# Nanobody substitutions against a Streptomyces WXG100 protein

The target was a WXG100 family type VII secretion target from Streptomyces.

Target sequence: MGSYNFDAAQILSQQLTQLEWKLKWLAGVRAQQRRALLGDETSDNWSGPKRHAFEQEFQRGQMALEQLAASAQQTKREVDKATAQARLQG

Starting nanobody, numbered sequentially along the chain: QVQLQESGGGLVQAGGSLRLSCAASGTIFSDDLMGWYRQAPGKEREFVATINYPGDTIYADSVKGRFTISRDNAKNTVYLQMNSLKPEDTAVYYCAVWQYSGSSITDVTIYWGQGTQVTVSS

Predicted structure:
């Protein structure tokens, strides 16, 4: 009969929380860099096809970060649920 | 709307210490990040440290072990304790709040303070 490893589960849950907020931080860093490159809405450093291509690549990166954060959140919920169920049985 | 007021900058000799403070006014949510950036003359603004509401931290490699970020959630104030200061730490230090809206991690508004000068003499 295998026993539930509560120490490993706690470490994994903490690591997933750390990953999620590091992804939040990285998404914000990328947003700041975009603003520095493009300026605010009243400045015009560049426009046209080059700006559109940059925006598309930027949005692809933000979407990837969002998907990773959602995956980390879901995995954390599953780990925490398993931990709670094991405590009830133990 | 978030407004930020930095304090604690100044002139210090190498090896010395300073403690920066940044008081935030306006609404701060528990998902918001608070942190510090710095900009030396002729260089791009660079990340120094950030802290989330529960107190987890990230540091730039150049300041790890020397700088400590902390947060007083009741006062919406973030601190940067800077020890073992080097001339390379000379910069204008900016407080920042990254305020997230909705459930998305990519829907962020960034508020900046006006900056406080830190000068480390050799």
């Amino acid at each position: 009969m295998g026993s539930y490893n509560f120490d490993a589960a706690q470490i994994l849950s903490q690591q997933l929380t750390q990953l999620e907020w590091k992804l939040k931080w990285l998404a914000g860093v990328r947003a700041q860099q975009r603003r520095a490159l493009l300026g605010d809405e009243t400045s015009d450093n560049w426009s046209g096809p080059k700006r559109h291509a940059f925006e598309q690549e930027f949005q692809r990166g933000q979407m990837a970060l969002e998907q990773l954060a959602a995956s980390a959140q879901q995995t954390k919920r599953e780990v925490d649920k398993a931990t709670a169920q094991a405590r009830l049985q133990g | 709307q978030v407004q930020l007021q930095e304090s604690g900058g100044g002139l210090v000799q190498a090896g010395g210490s300073l403690r920066l403070s940044c008081a935030a006014s306006g609404t701060i949510f528990s998902d918001d990040l608070m942190g510090w950036y710095r900009q030396a003359p002729g260089k791009e603004r660079e990340f120094v440290a950030t802290i989330n509401y529960p107190g987890d931290t990230i540091y730039a490699d150049s300041v790890k072990g020397r700088f400590t970020i902390s947060r007083d959630n009741a006062k919406n104030t973030v601190y940067l304790q800077m020890n073992s200061l080097k001339p390379e730490d000379t910069a204008v230090y900016y407080c920042a709040v990254w305020q997230y809206s909705g459930s998305s991690i990519t829907d962020v508004t960034i508020y900046w303070g006006q900056g406080t000068q830190v000068t480390v003499s050799s």

Nothing was measured in the laboratory, and all structures and outcomes were computed predictions.

## Leu33Gln and Ser104Asp

Leu33Gln in CDR1 and Ser104Asp in CDR3 rendered the binder less potent in the prediction. Both increased polarity, but neither the mutant nor the starting design had a reliable binding pose, so contacts could not explain the decline. The starting design remained the reference, the best design so far.

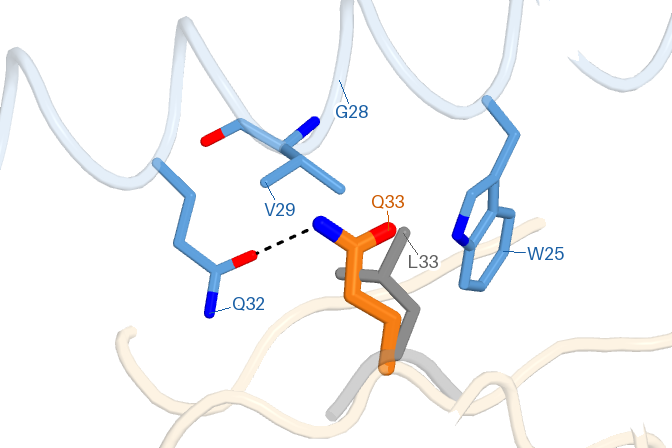
Leu33Gln near target Trp25, Gly28, Val29 and Gln32, with the old binder overlaid on the new pose (old side chain gray, new orange, target blue). These views use one predicted model apiece and draw its polar contacts as dashes; the text follows the consensus of the predictions, so the two can differ.

## Asp31Gly

Introducing Asp31Gly into CDR1 of the reference loosened its predicted grip. Glycine removed a charge and could have made the loop more flexible, but without a dependable pose the cause was unclear. It was not retained.

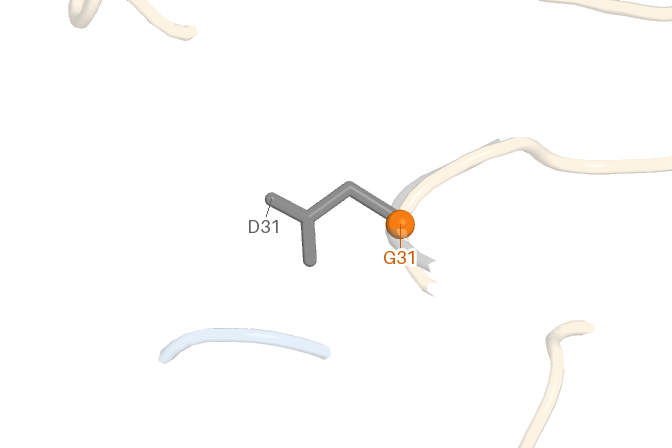
Asp31Gly, with the old binder overlaid on the new pose and no target residue close enough to draw.

## Tyr100Glu and Thr106Ser

The Tyr100Glu/Thr106Ser mutant was expected to lose affinity. These CDR3 substitutions exchanged an aromatic ring for an acid and removed a methyl group. The pose was again uncertain, and both were discarded.

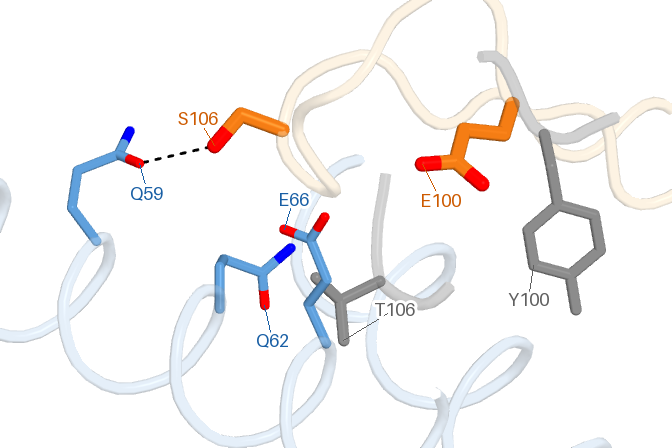
Tyr100Glu and Thr106Ser, with the old binder overlaid on the new pose and target Gln59, Gln62 and Glu66 shown.

## Asp56Phe

The Asp56Phe substitution in CDR2 greatly enhanced predicted affinity. A well-defined pose emerged, with Phe56 lying against target Gln18, Trp21 and Lys22. The tryptophan ring and the lysine's hydrocarbon stem probably suited an aromatic partner better than a carboxylate, which is costly to strip of water. This mutant became the reference.

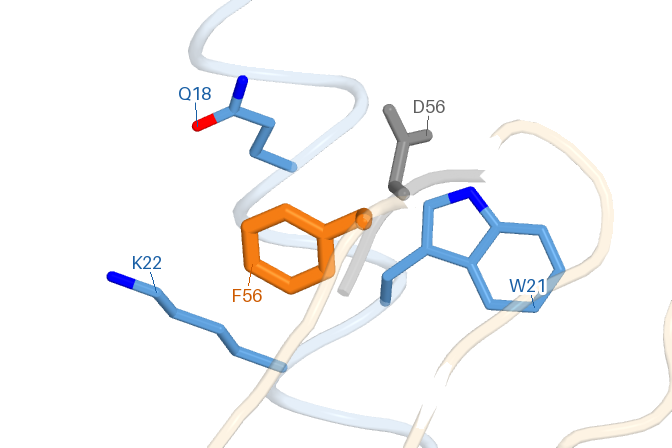
Asp56Phe beside target Gln18, Trp21 and Lys22.

## Ile105Tyr and Thr106His

For Ile105Tyr with Thr106His in CDR3, the predicted outcome was a large loss of affinity. Ile105 had nestled among target Leu23, Lys24, Ala27, Leu65, Glu66 and Ala69, while Thr106 touched Gln62 and Glu66. Both backbones and the threonine hydroxyl had hydrogen-bonded to Glu66. The mutant had no reliable pose, suggesting that one or both rings fitted poorly. The reference was kept.

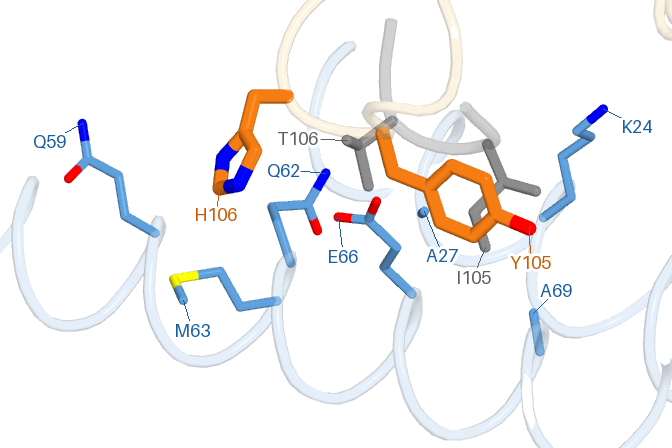
Ile105Tyr and Thr106His near target Lys24, Ala27, Gln62, Glu66 and Ala69.

## Ile58Trp and Thr106Asn

Ile58Trp in CDR2 and Thr106Asn in CDR3 lowered the binder's predicted potency. Trp58 kept the contacts with target Lys22 and Trp25. Asn106 added hydrogen bonds to target Gln62 and kept one to Glu66, but the backbone bond and packing with Glu66 disappeared.

Elsewhere, binder Tyr37 gained a hydrogen bond to Trp25, while binder Thr50, Phe56 and Ile105 lost contact with target Trp25, Trp21 and Leu23, respectively. The new polar contacts apparently did not offset the lost packing, and the pair was dropped.

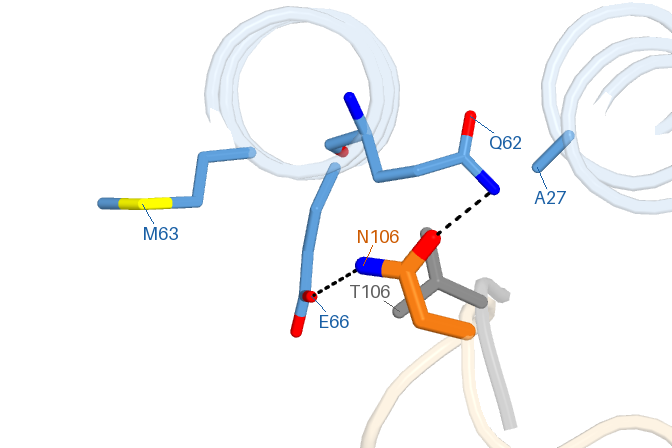
Thr106Asn near target Ala27, Gln62, Met63 and Glu66.

## Asn52Met and Phe56Thr

Adding Asn52Met and Phe56Thr to CDR2 sharply loosened the modelled grip. Both original residues had rested on target Trp21, and the mutant had no settled pose. Threonine probably covered too little of the phenylalanine's patch, although methionine could also have contributed. Neither was retained.

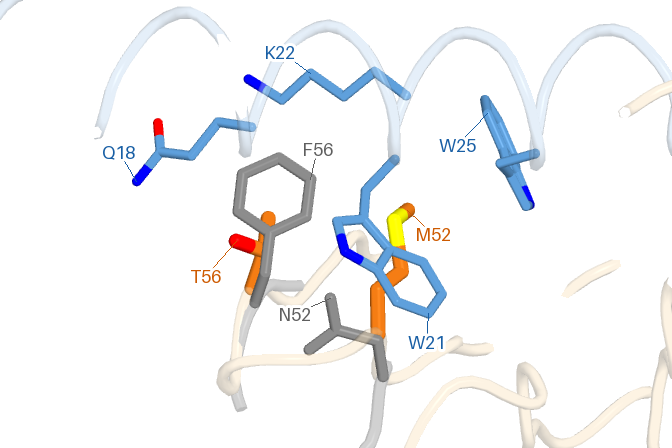
Asn52Met and Phe56Thr near target Gln18, Trp21, Lys22 and Trp25.

## Thr50Leu

The Thr50Leu mutant was predicted to lose much of its affinity. Thr50 in CDR2 had lain against target Trp25, and with leucine the pose became uncertain. Although more hydrophobic, leucine may have been too bulky for the space. Threonine was kept.

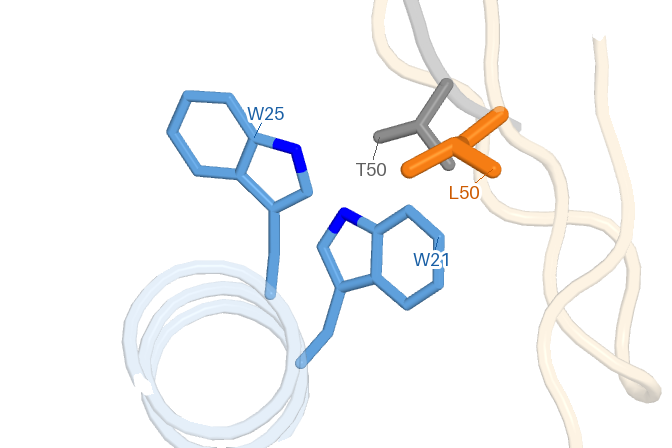
Thr50Leu beside target Trp21 and Trp25.

## Phe56Asn and Ser104Asn

The Phe56Asn and Ser104Asn substitutions strongly reduced computed affinity and left no dependable pose. They replaced the CDR2 ring on target Trp21 and the CDR3 hydroxyl bonded to target Glu66. Either change could have been responsible, and both were discarded.

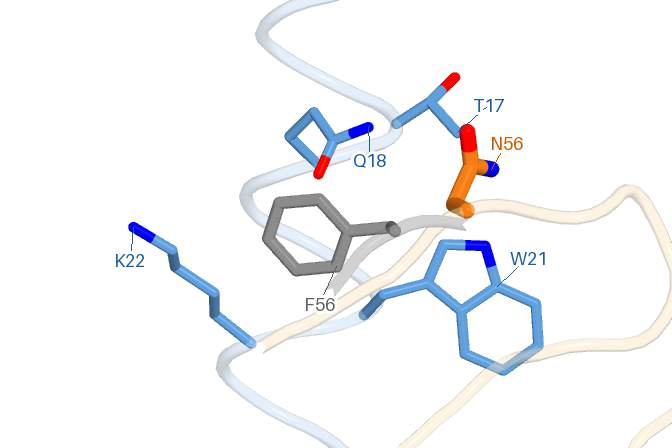
Phe56Asn near target Thr17, Gln18, Trp21 and Lys22.

## Phe56Leu and Tyr100Arg

For Phe56Leu with Tyr100Arg, the prediction was a large loss of affinity. Tyr100 in CDR3 had packed against target Lys24 and hydrogen-bonded to its backbone. Arginine may have been repelled by that lysine, while leucine lacked the flat face of Phe56. No reliable pose remained, and the reference stood.

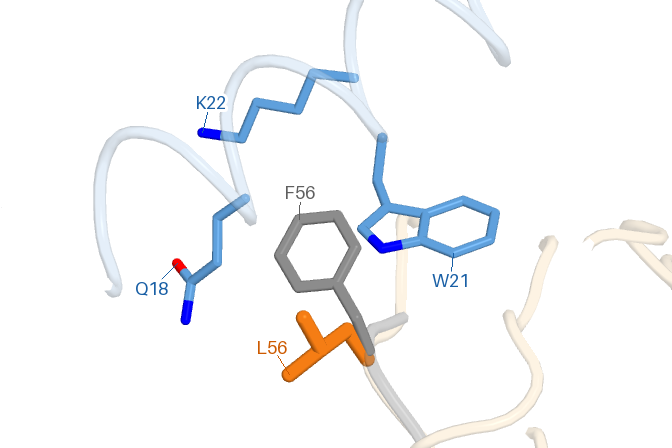
Phe56Leu near target Gln18, Trp21 and Lys22, with the mutant overlaid on the earlier pose.

## Asp31Ser

Asp31Ser rendered the binder neither more nor less potent in the prediction. This CDR1 position hydrogen-bonded to target Lys24 through its backbone both before and after, which probably made the acidic side chain dispensable. The reference was unchanged.

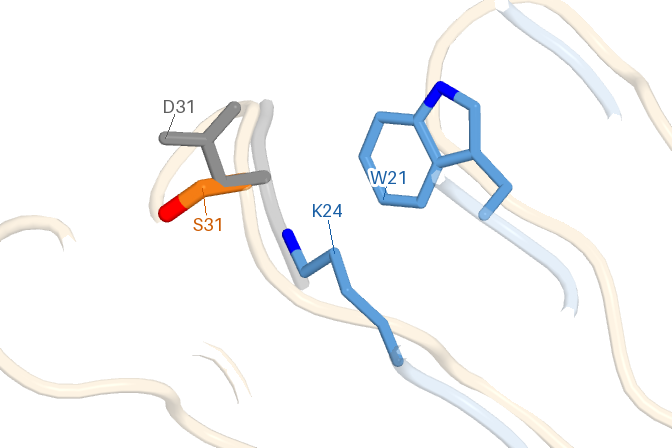
Asp31Ser near target Trp21 and Lys24.

## Phe29Ser and Trp98Phe

Grafting Phe29Ser and Trp98Phe onto the reference improved its predicted grip. Position 29 in CDR1 made no consistent target contact in either form. In CDR3, Trp98 had touched target Gly28, whereas Phe98 also reached Val29. The smaller ring may have fitted this nonpolar surface better, but neither substitution was tested alone. The mutant became the reference.

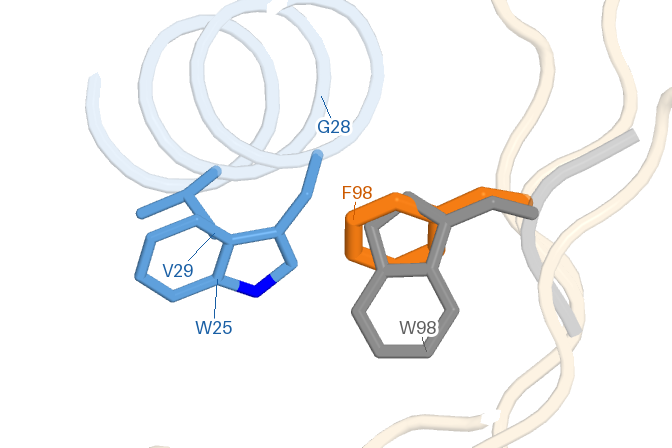
Trp98Phe beside target Trp25, Gly28 and Val29.

## Phe56Leu and Tyr100Lys

The Phe56Leu/Tyr100Lys mutant was expected to lose affinity heavily. Its pose was uncertain without the rings that had rested on target Trp21 and Lys24. As with arginine, a positive charge beside Lys24 may have been unfavorable, but both mutants also carried Leu56, so the causes were inseparable. The pair was rejected.

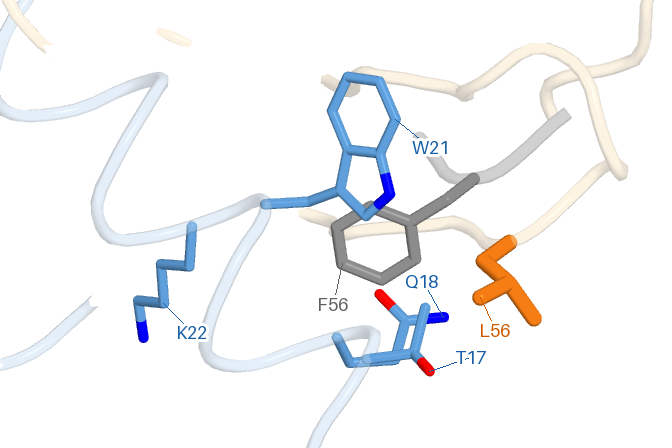
Phe56Leu near target Thr17, Gln18, Trp21 and Lys22.

## Pro54Phe and Ile58Leu

The CDR2 substitutions Pro54Phe and Ile58Leu enhanced predicted affinity. Pro54 had only grazed target Trp21, whereas Phe54 packed against it. Leu58 met target Lys22 and Trp25, as isoleucine had. The added ring contact or leucine's different branching could have helped, and both were carried into the new reference.

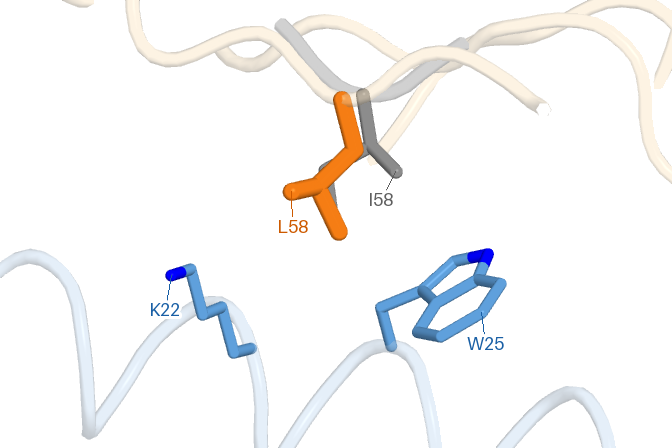
Ile58Leu beside target Lys22 and Trp25.

## Asp31Ser and Phe54Gly

For Asp31Ser with Phe54Gly, the predicted outcome was essentially no change in affinity. Ser31 preserved the backbone bond to target Lys24. Gly54 gave up the Trp21 contact, while binder Tyr37 gained a hydrogen bond to target Trp25. The ring at position 54 therefore seemed dispensable, although the new bond may have compensated. The reference was kept.

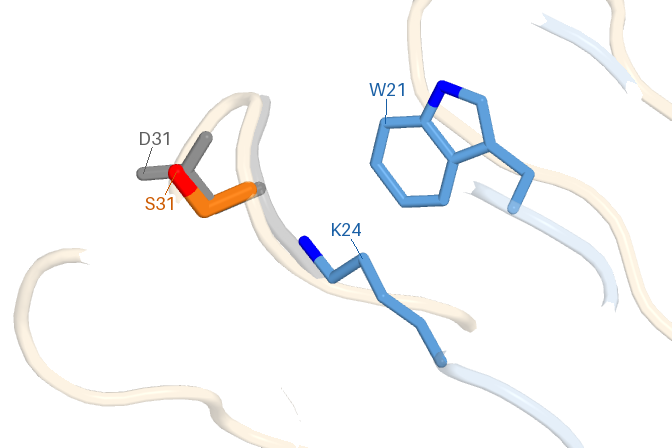
Asp31Ser near target Trp21 and Lys24.

## Ile110Thr

Ile110Thr rendered the binder far less potent in the prediction. Ile110 in CDR3 had packed against target Gln32, whereas threonine made no consistent target contact. The smaller, more polar side chain probably could not sustain that packing, and it was discarded.

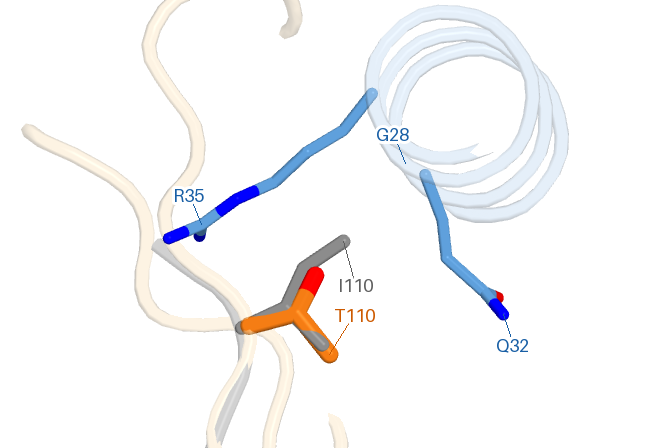
Ile110Thr near target Gly28, Gln32 and Arg35.

## Final design and target preferences

The best design carried Phe29Ser, Pro54Phe, Asp56Phe, Ile58Leu and Trp98Phe. It had a well-defined modelled interface and far higher predicted affinity than the start.

Final sequence: QVQLQESGGGLVQAGGSLRLSCAASGTISSDDLMGWYRQAPGKEREFVATINYFGFTLYADSVKGRFTISRDNAKNTVYLQMNSLKPEDTAVYYCAVFQYSGSSITDVTIYWGQGTQVTVSS

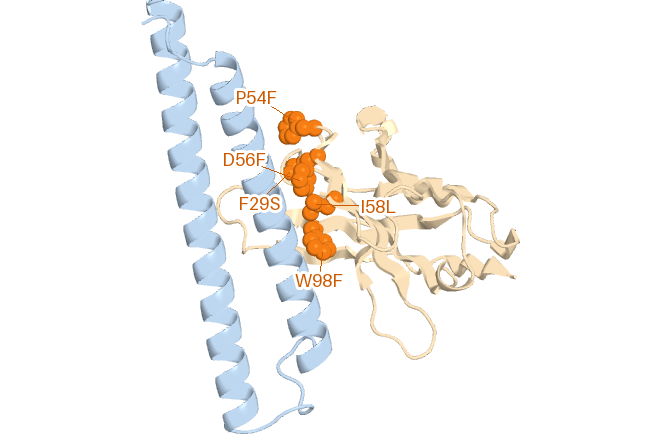
The final complex, with the target pale blue, the binder pale orange and side chains differing from the start as orange spheres.

The predictions favored nonpolar coverage of the helical target face bearing Trp21, Lys22 and Trp25. Phenylalanine at binder position 56 had the clearest support: it helped greatly alone, and every mutant replacing it fared much worse, although each carried a second substitution. Binder Leu33, Phe47, Thr50, Asn52, Phe54 and Leu58 completed this patch, with a compact side chain preferred at 50 and latitude at 54.

In CDR3, the favored arrangement placed Phe98 on target Gly28 and Val29, Tyr100 on Lys24, and the hydrophobic Ile110 on Gln32. Binder Ile105 supplied aliphatic packing around target Leu23, Ala27 and Leu65, flanked by the small hydroxyl side chains of Ser104 and Thr106, which bonded to target Glu66.

The predictions argued against aspartate at binder position 56, leucine at 50 and threonine at 110. Less directly, from paired substitutions, they disfavored charged residues at 100 and larger side chains at 104 through 106.